Scientist: The target is a DUF1330 domain-containing protein from Hymenobacter.

Target sequence: MLDTPPDLRLDAIVAAAAALPAEQPVVMLNLLRYRAQAAYNAPTTEPPLTGQQAFQAYVDAFLQYNDPAEFTIVFQGTAQAQLAGLPGEQWDAVALVEYRNLGVFRRWVESEFYINQVAPIRRAALADWRLLLLTRPSTQGEADTGYLRGLTAQETNY

Starting minibinder: MRRRRGELTDEEQKQFFIRLAMRAGLSEEEAVEVYEKARREYGPEKINANPFELMIDLAERKRRERQ

Structure prediction before any mutation:
């Protein structure tokens, strides 16, 4: 019997939409643990995909559906060591995705495409995940300190 | 531009299915062939309703034909 990874909490999304300014940029923190083999509803004699391979299909779907002008991948990384955590806790990867506002995220996860075609890929790919909605802190305090020069500087070599 | 924000077009759905099949180990040519056969056999509504599980079944069937 496999543990069922969490699904999106629709009530939490609605509450967040009511609590945030409509144009507030949001950052979604994803913690990901892949299944060894992708899990299907129907049995197969030989599963063709690992969980990580199935998750690549999830990313393909995201990139196909979403307008690149409306999101930025702030950070993505592969976990190398769990330096602190609960017993048995393990994560494989992290992604931080910034959306222009919560509405962009909602259009994605509430779309018929996501619900019917993409969410099943996520469930097949991940043994566990966490999704946290974040906002960036106010920059007013940081500007006043003077010690955080370059915080808004370009951080990549495009 | 407005179509990109709504549901996938038929061509976008086709390309999504082909990518799924290729992720499952088929060549692009094999993936197109499998998609076209599935389109004729099941029709677009059934394919689009749950393409991930259908792709897995069809990819496994195609690999069995290689052996």
């Amino acid at each position: 019997m496999l543990d069922t990874p969490p699904d999106l909490r629709l009530d939490a999304i609605v509450a967040a939409a009511a609590a945030l300014p409509a144009e507030q940029p949001v950052v979604m923190l994803n913690l990901l643990r892949y299944r060894a083999q992708a899990a299907y509803n129907a049995p197969t004699t030989e599963p063709p995909l690992t969980g990580q391979q199935a998750f690549q299909a999830y990313v393909d779907a995201f990139l196909q559906y979403n307008d690149p002008a409306e999101f930025t991948i702030v950070f993505q990384g592969t976990a190398q060591a769990q330096l602190a955590g609960l017993p048995g806790e393990q994560w494989d990867a992290v992604a931080l995705v910034e959306y222009r506002n919560l509405g962009v995220f909602r259009r994605w996860v509430e779309s018929e495409f996501y619900i019917n075609q993409v969410a099943p890929i996520r469930r097949a790919a991940l043994a566990d995940w966490r999704l946290l909605l974040l906002t960036r802190p106010s920059t007013q305090g940081e500007a006043d300190t003077g010690y955080l020069r370059g915080l808004t500087a370009q951080e990549t070599n495009y | 531009m407005r179509r990109r924000r709504g549901e996938l077009t038929d061509e976008e759905q086709k390309q999504f299915f082909i990518r799924l099949a290729m992720r499952a180990g088929l060549s692009e040519e094999e993936a197109v062939e499998v998609y076209e056969k599935a389109r004729r056999e099941y029709g677009p509504e059934k394919i689009n309703a749950n393409p991930f599980e259908l792709m897995i079944d069809l990819a496994e069937r195609k690999r069995r034909e290689r052996q």

All structures and outcomes here are computed predictions, not measurements.

The first variant is F52D, in the binder's helix 4, where Phe52 rests against the target's Tyr40, Ile121 and Ala124. What happens?

Colleague: It is predicted to diminish binding sharply, and the binder can no longer be placed reliably. A short, charged side chain probably pays to shed water without filling this hydrophobic site.

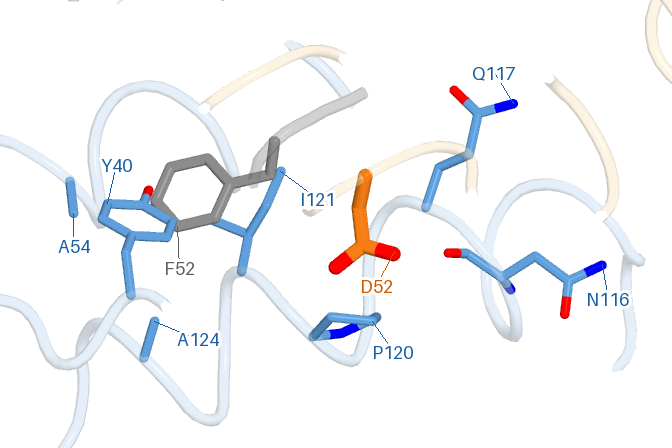
F52D near target Tyr40, Ile121 and Ala124, with the old side chain gray, the new one orange and target residues blue. In every panel, a dashed line is a polar contact in that particular model; the description keeps to bonds found in a majority of the models.

Scientist: In helix 1, binder Arg23 packs against and hydrogen-bonds to target Gln56, and forms a salt bridge with Asp60. What about R23K?

Colleague: It scores far below the incumbent, still the starting design, and its docking is uncertain. Lysine keeps the charge, so arginine's reach and broad hydrogen-bonding tip seem to matter.

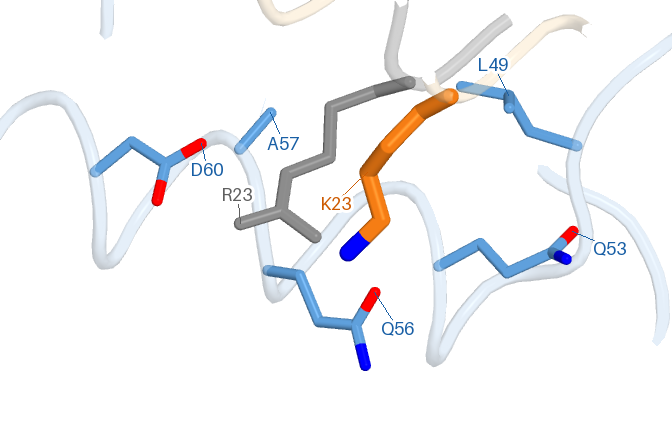
R23K overlaid on the earlier design's pose, near target Gln56 and Asp60.

Scientist: Binder Glu12, also in helix 1, hydrogen-bonds through its backbone to target Gln64. How does E12V fare?

Colleague: It scores far below the incumbent, with no dependable binding geometry. Valine could make the same backbone bond, but its branched side chain may unsettle the helix.

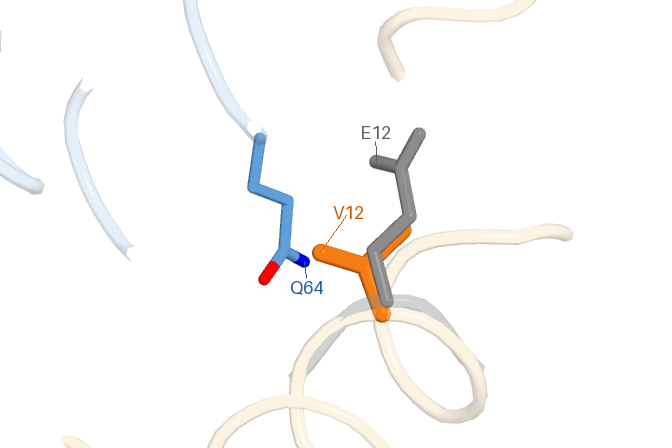
E12V overlaid on the earlier design's pose, beside target Gln64.

Scientist: F16W changes a helix 1 ring that lies against target Ala61 and Phe113. What follows?

Colleague: The substitution is predicted to diminish binding. The placement becomes uncertain, perhaps because tryptophan is too bulky for the space phenylalanine occupies.

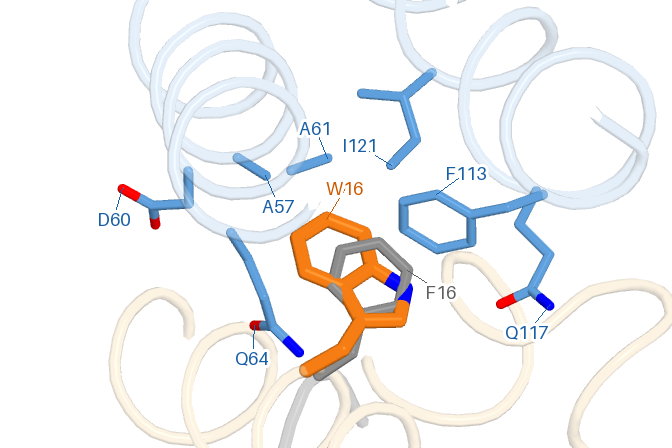
F16W among target Ala61, Gln64 and Phe113.

Scientist: And Q13L? Binder Gln13, in helix 1, hydrogen-bonds to target Gln117.

Colleague: It scores below the incumbent. Leu13 meets target Phe113, while binder Leu8, Phe16 and Phe17 gain packing against target Tyr65, Ile121 and Gln117, respectively. That apparently fails to repay the lost hydrogen bond.

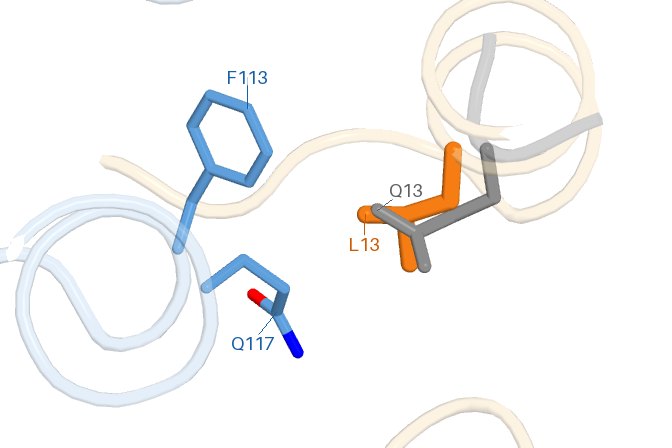
Q13L beside target Phe113 and Gln117.

Scientist: Binder Glu53 in helix 4 leans on target Asn41, hydrogen-bonding to its side chain and backbone. What does E53D do?

Colleague: It scores about level with the incumbent, so Glu53 stays. Asp53 contacts target Tyr40 and Asn41 and bonds to the backbones of Asn41 and Ala42. This loop seems to accommodate either acid.

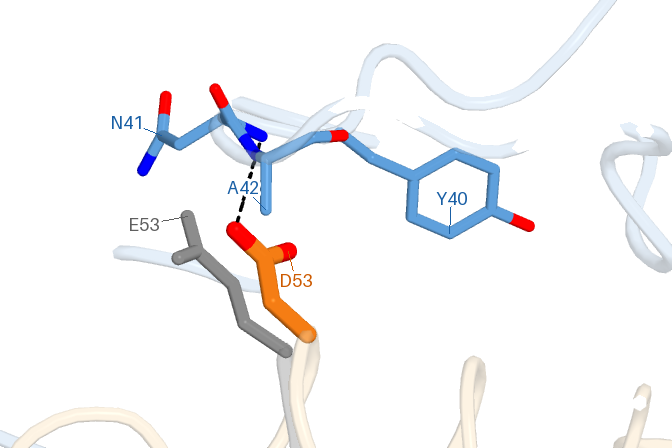
E53D beside target Tyr40, Asn41 and Ala42.

Scientist: What about R23Y, replacing the arginine that engages target Gln56 and Asp60?

Colleague: This variant scores below the incumbent. Tyr23 lies along target Gln56, Ala57 and Asp60 and hydrogen-bonds to Asp60, but a neutral ring probably cannot replace arginine's charged, multipoint hold.

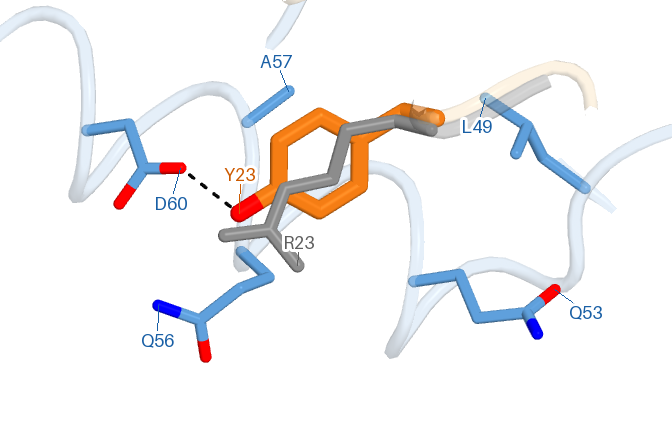
R23Y near target Gln56, Ala57 and Asp60.

Scientist: The binder's Glu60, in helix 4, only grazes target Thr44 and Glu46. How does E60R compare?

Colleague: It is predicted to boost binding and becomes the incumbent. Arg60 forms a salt bridge with target Glu46, packs against it and Pro48, and hydrogen-bonds to Tyr40 and the Pro47 backbone. The gain may come from removing an acid near Glu46, rather than from the added contacts themselves.

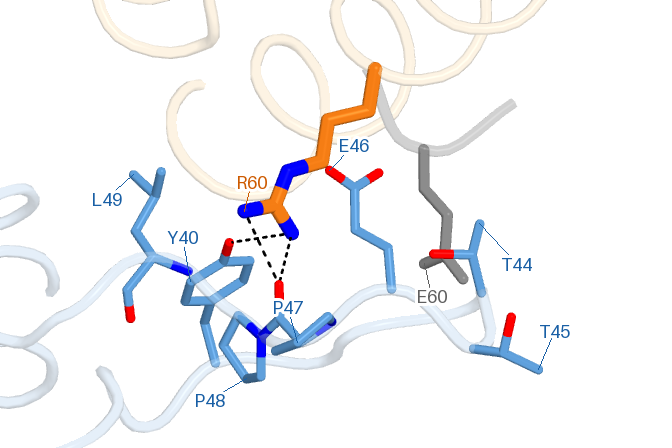
E60R beside target Tyr40, Glu46, Pro47 and Pro48.

Scientist: With E60R carried forward, what about L20I? Binder Leu20 in helix 1 lightly brushes target Ala57 and Ile121.

Colleague: It scores below the incumbent. Ile20 retains only a faint contact with Ala57. So small a contact change explains little, though isoleucine may suit the helix less well.

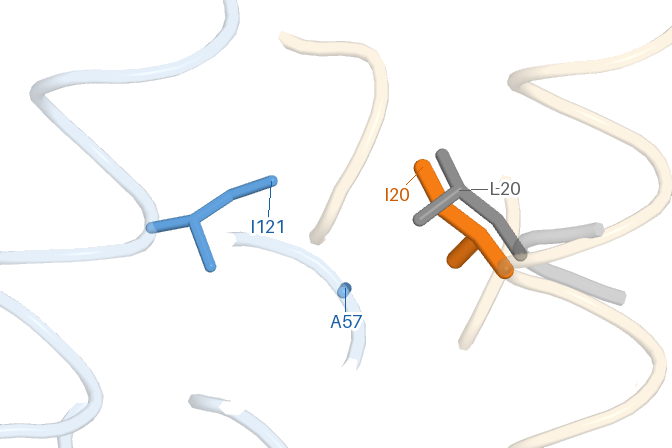
L20I near target Ala57 and Ile121.

Scientist: In this incumbent, binder Arg23 still lies against target Gln56 and pairs with Asp60. What does R23Y do here?

Colleague: It is predicted to diminish binding greatly, leaving no trustworthy docked arrangement. The direction is the same in both backgrounds, suggesting again that this site favors arginine.

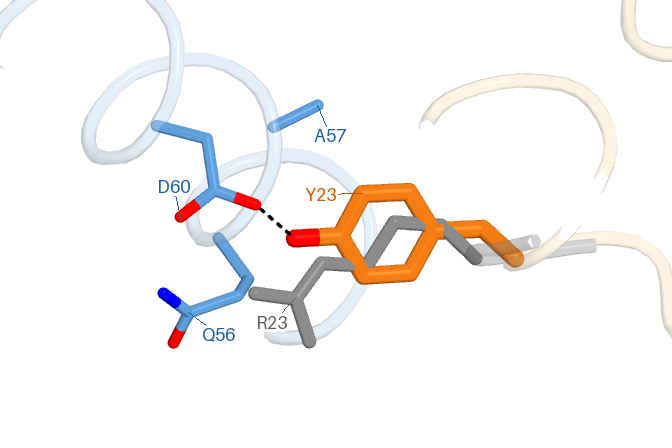
R23Y beside target Gln56, Ala57 and Asp60.

Scientist: And F16V, at the binder ring resting on target Ala61 and Phe113?

Colleague: That scores far below the incumbent, and its position on the target is unresolved. Valine is probably too short to span the patch. Together with tryptophan, it suggests a site sized for phenylalanine.

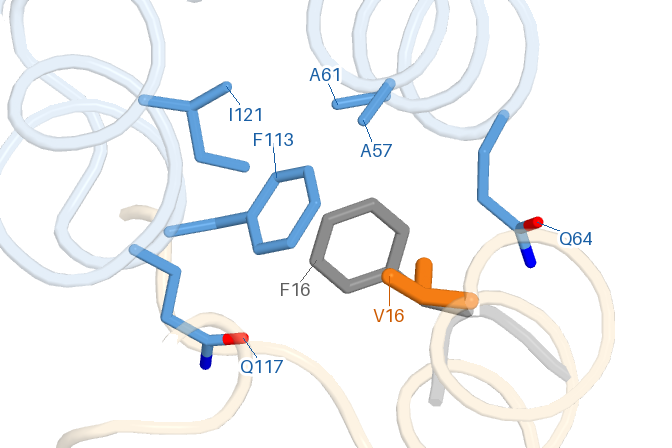
F16V overlaid on the earlier design's pose, near target Ala61 and Phe113.

Scientist: Binder Arg60 contacts target Tyr40, Glu46, Pro47 and Pro48. How does R60A fare?

Colleague: Predicted binding is essentially unchanged, and Arg60 stays. Ala60 keeps only packing against Glu46, while binder Arg3 gains bonds to the backbones of target Gln64 and Tyr65. Those might compensate, but the result also fits the idea that losing the glutamate was what helped.

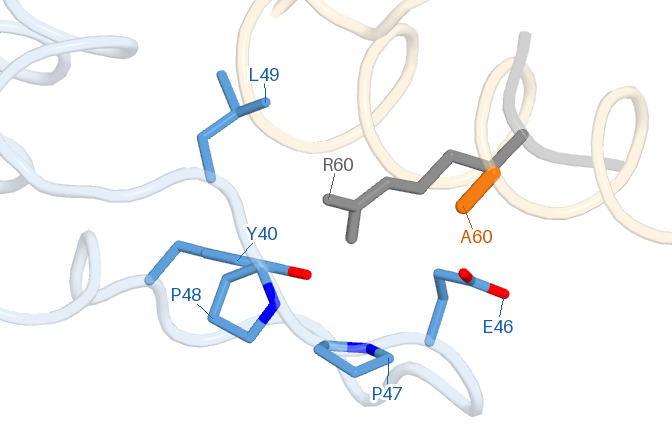
R60A near target Tyr40, Glu46 and Pro48.

Scientist: Gly6, in the binder's opening loop, hydrogen-bonds through its backbone to target Tyr65. What comes of G6R?

Colleague: It scores above the incumbent and is carried forward with E60R. Arg6 keeps that bond, rests on Tyr65 and bonds to the backbones of target Gln64 and Tyr65. Binder Glu7 also gains packing against target Ser111 and Glu112 and a bond to the Glu112 backbone, so the loop seems better anchored.

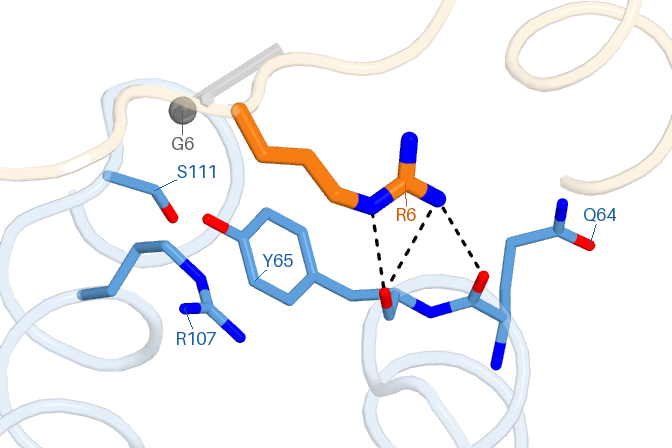
G6R among target Gln64, Tyr65, Arg107 and Ser111.

Scientist: Binder Phe52 now sits among target Tyr40, Leu49, Ala54, Ala57 and Ile121. What about F52I?

Colleague: It is predicted to diminish binding substantially. Ile52 reaches only Tyr40 and Ile121, and binder Ile56 loses contact with target Leu49. Hydrophobicity alone appears insufficient without the ring's size and shape.

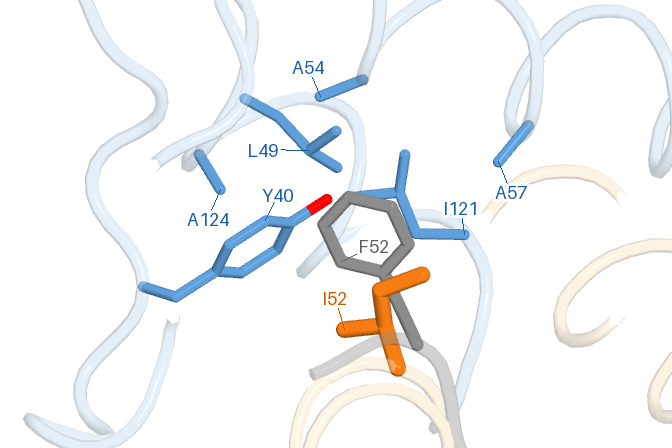
F52I among target Tyr40, Leu49, Ala54, Ala57 and Ile121.

Scientist: R6F changes the loop arginine that bonds to target Gln64 and Tyr65. How does it compare?

Colleague: It scores far below the incumbent. Phe6 instead makes a backbone-to-backbone bond with target Glu112, and binder Glu7 loses its bonds to the backbones of target Glu112 and Phe113. Without arginine's hydrogen-bond donors, the loop probably shifts out of register.

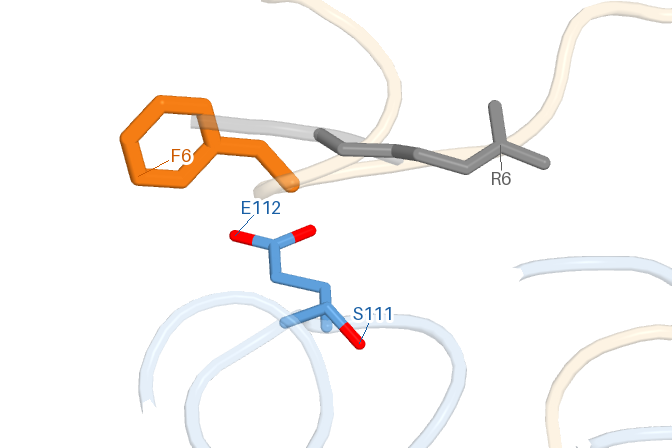
R6F near target Ser111 and Glu112, with the old binder overlaid on the new pose.

Scientist: Binder Arg61 in helix 4 has no lasting contact with the target. What does R61T do?

Colleague: The variant scores below the incumbent. Thr61 makes no lasting contact either, while binder Leu8 loses target Tyr65 and binder Arg60 picks up target Pro48. The cause may be indirect, since threonine is a poorer helix former.

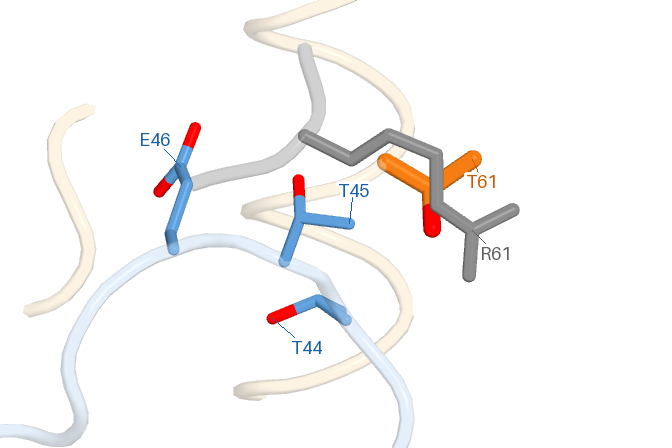
R61T with target Thr44, Thr45 and Glu46.

Scientist: Binder Glu7 touches target Ser111 and Glu112 and bonds to the Glu112 and Phe113 backbones, close to Glu112's negative charge. What about E7R?

Colleague: It is predicted to diminish binding sharply. Arg7 gains a salt bridge with Glu112 but gives up the packing and backbone bonds. Those seem to outweigh charge matching, plausibly because glutamate can accept bonds from exposed amides where the target's helix begins.

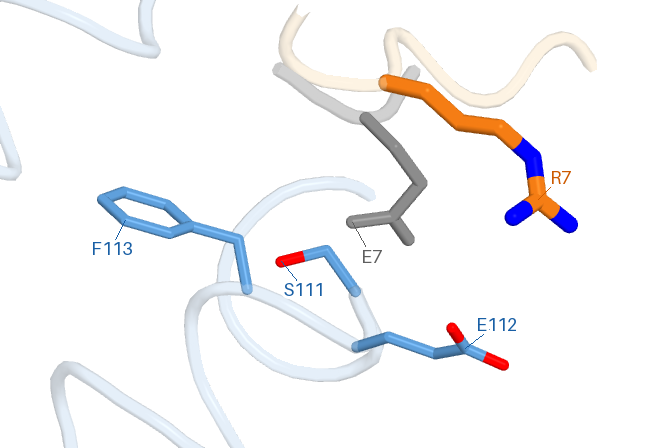
E7R beside target Ser111, Glu112 and Phe113.

Scientist: And F52M, at the ring surrounded by target Tyr40, Leu49, Ala54, Ala57 and Ile121?

Colleague: It scores below the incumbent. Met52 holds Tyr40, Ala54 and Ile121 but misses Leu49 and Ala57. Its flexible chain probably fills the site better than isoleucine does, yet less fully than phenylalanine.

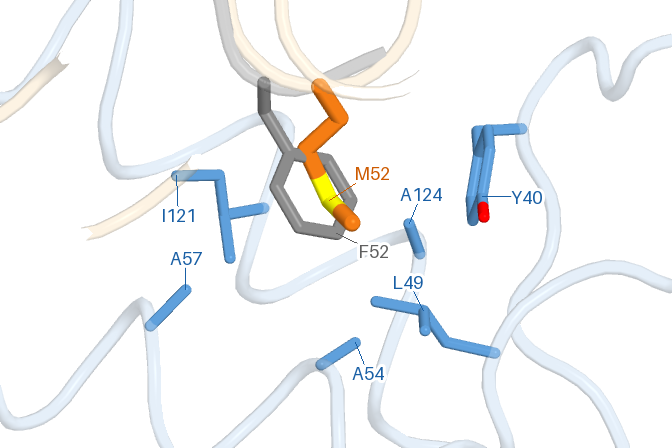
F52M among target Tyr40, Leu49, Ala54, Ala57 and Ile121.

Scientist: Binder Phe17, in helix 1, makes only glancing contact with target Gln117. How does F17A fare?

Colleague: It is predicted to boost binding greatly and becomes the incumbent. Ala17 has no persistent target contact, so direct contacts don't explain the gain. Exchanging a bulky ring for helix-friendly alanine may let the binder settle better.

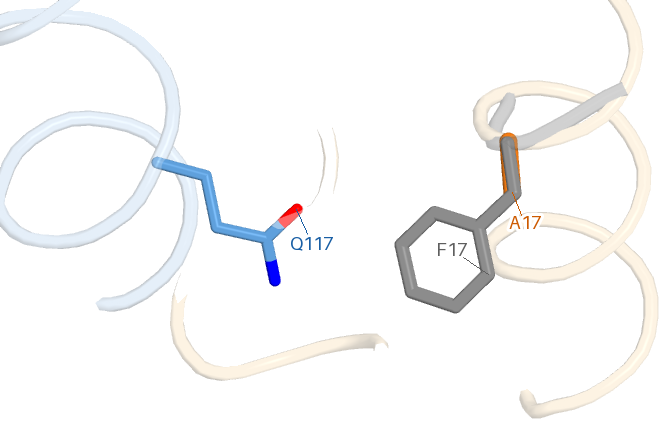
F17A near target Gln117.

Scientist: Which design is best overall?

Colleague: G6R+F17A+E60R, which scores far above the starting design and has a confidently predicted interface.

Its sequence is: MRRRRRELTDEEQKQFAIRLAMRAGLSEEEAVEVYEKARREYGPEKINANPFELMIDLARRKRRERQ

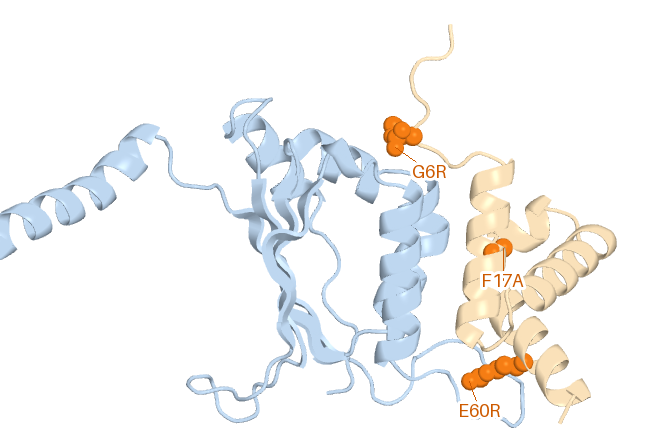
The final complex, with the target pale blue, the binder pale orange and the G6R+F17A+E60R side chains as orange spheres.

Scientist: What does this target want from a binder?

Colleague: The predictions favor two phenylalanine anchors. Binder Phe52 fills the site lined by target Tyr40, Leu49, Ala54, Ala57 and Ile121, with binder Ile56 alongside, and binder Phe16 covers target Ala61 and Phe113. Aspartate, isoleucine and methionine are disfavored at 52, as are tryptophan and valine at 16.

Around those anchors, they favor specific polar partners: binder Arg23 for target Gln56 and Asp60, binder Gln13 for target Gln117, and either acid at binder position 53 for target Asn41. In the binder's loop, Arg6 and Glu7 hold the target's backbone at Tyr65 and at Glu112 and Phe113, respectively, despite like charges nearby. At binder position 60, facing target Glu46, arginine is favored over glutamate, and alanine does about as well as arginine.

At the binder's margins, the predictions prefer alanine to phenylalanine at 17, and they disfavor the beta-branched residues tried at helical positions 12, 20 and 61. They also argue against trading well-placed hydrogen bonds for extra hydrophobic contact or a lone salt bridge.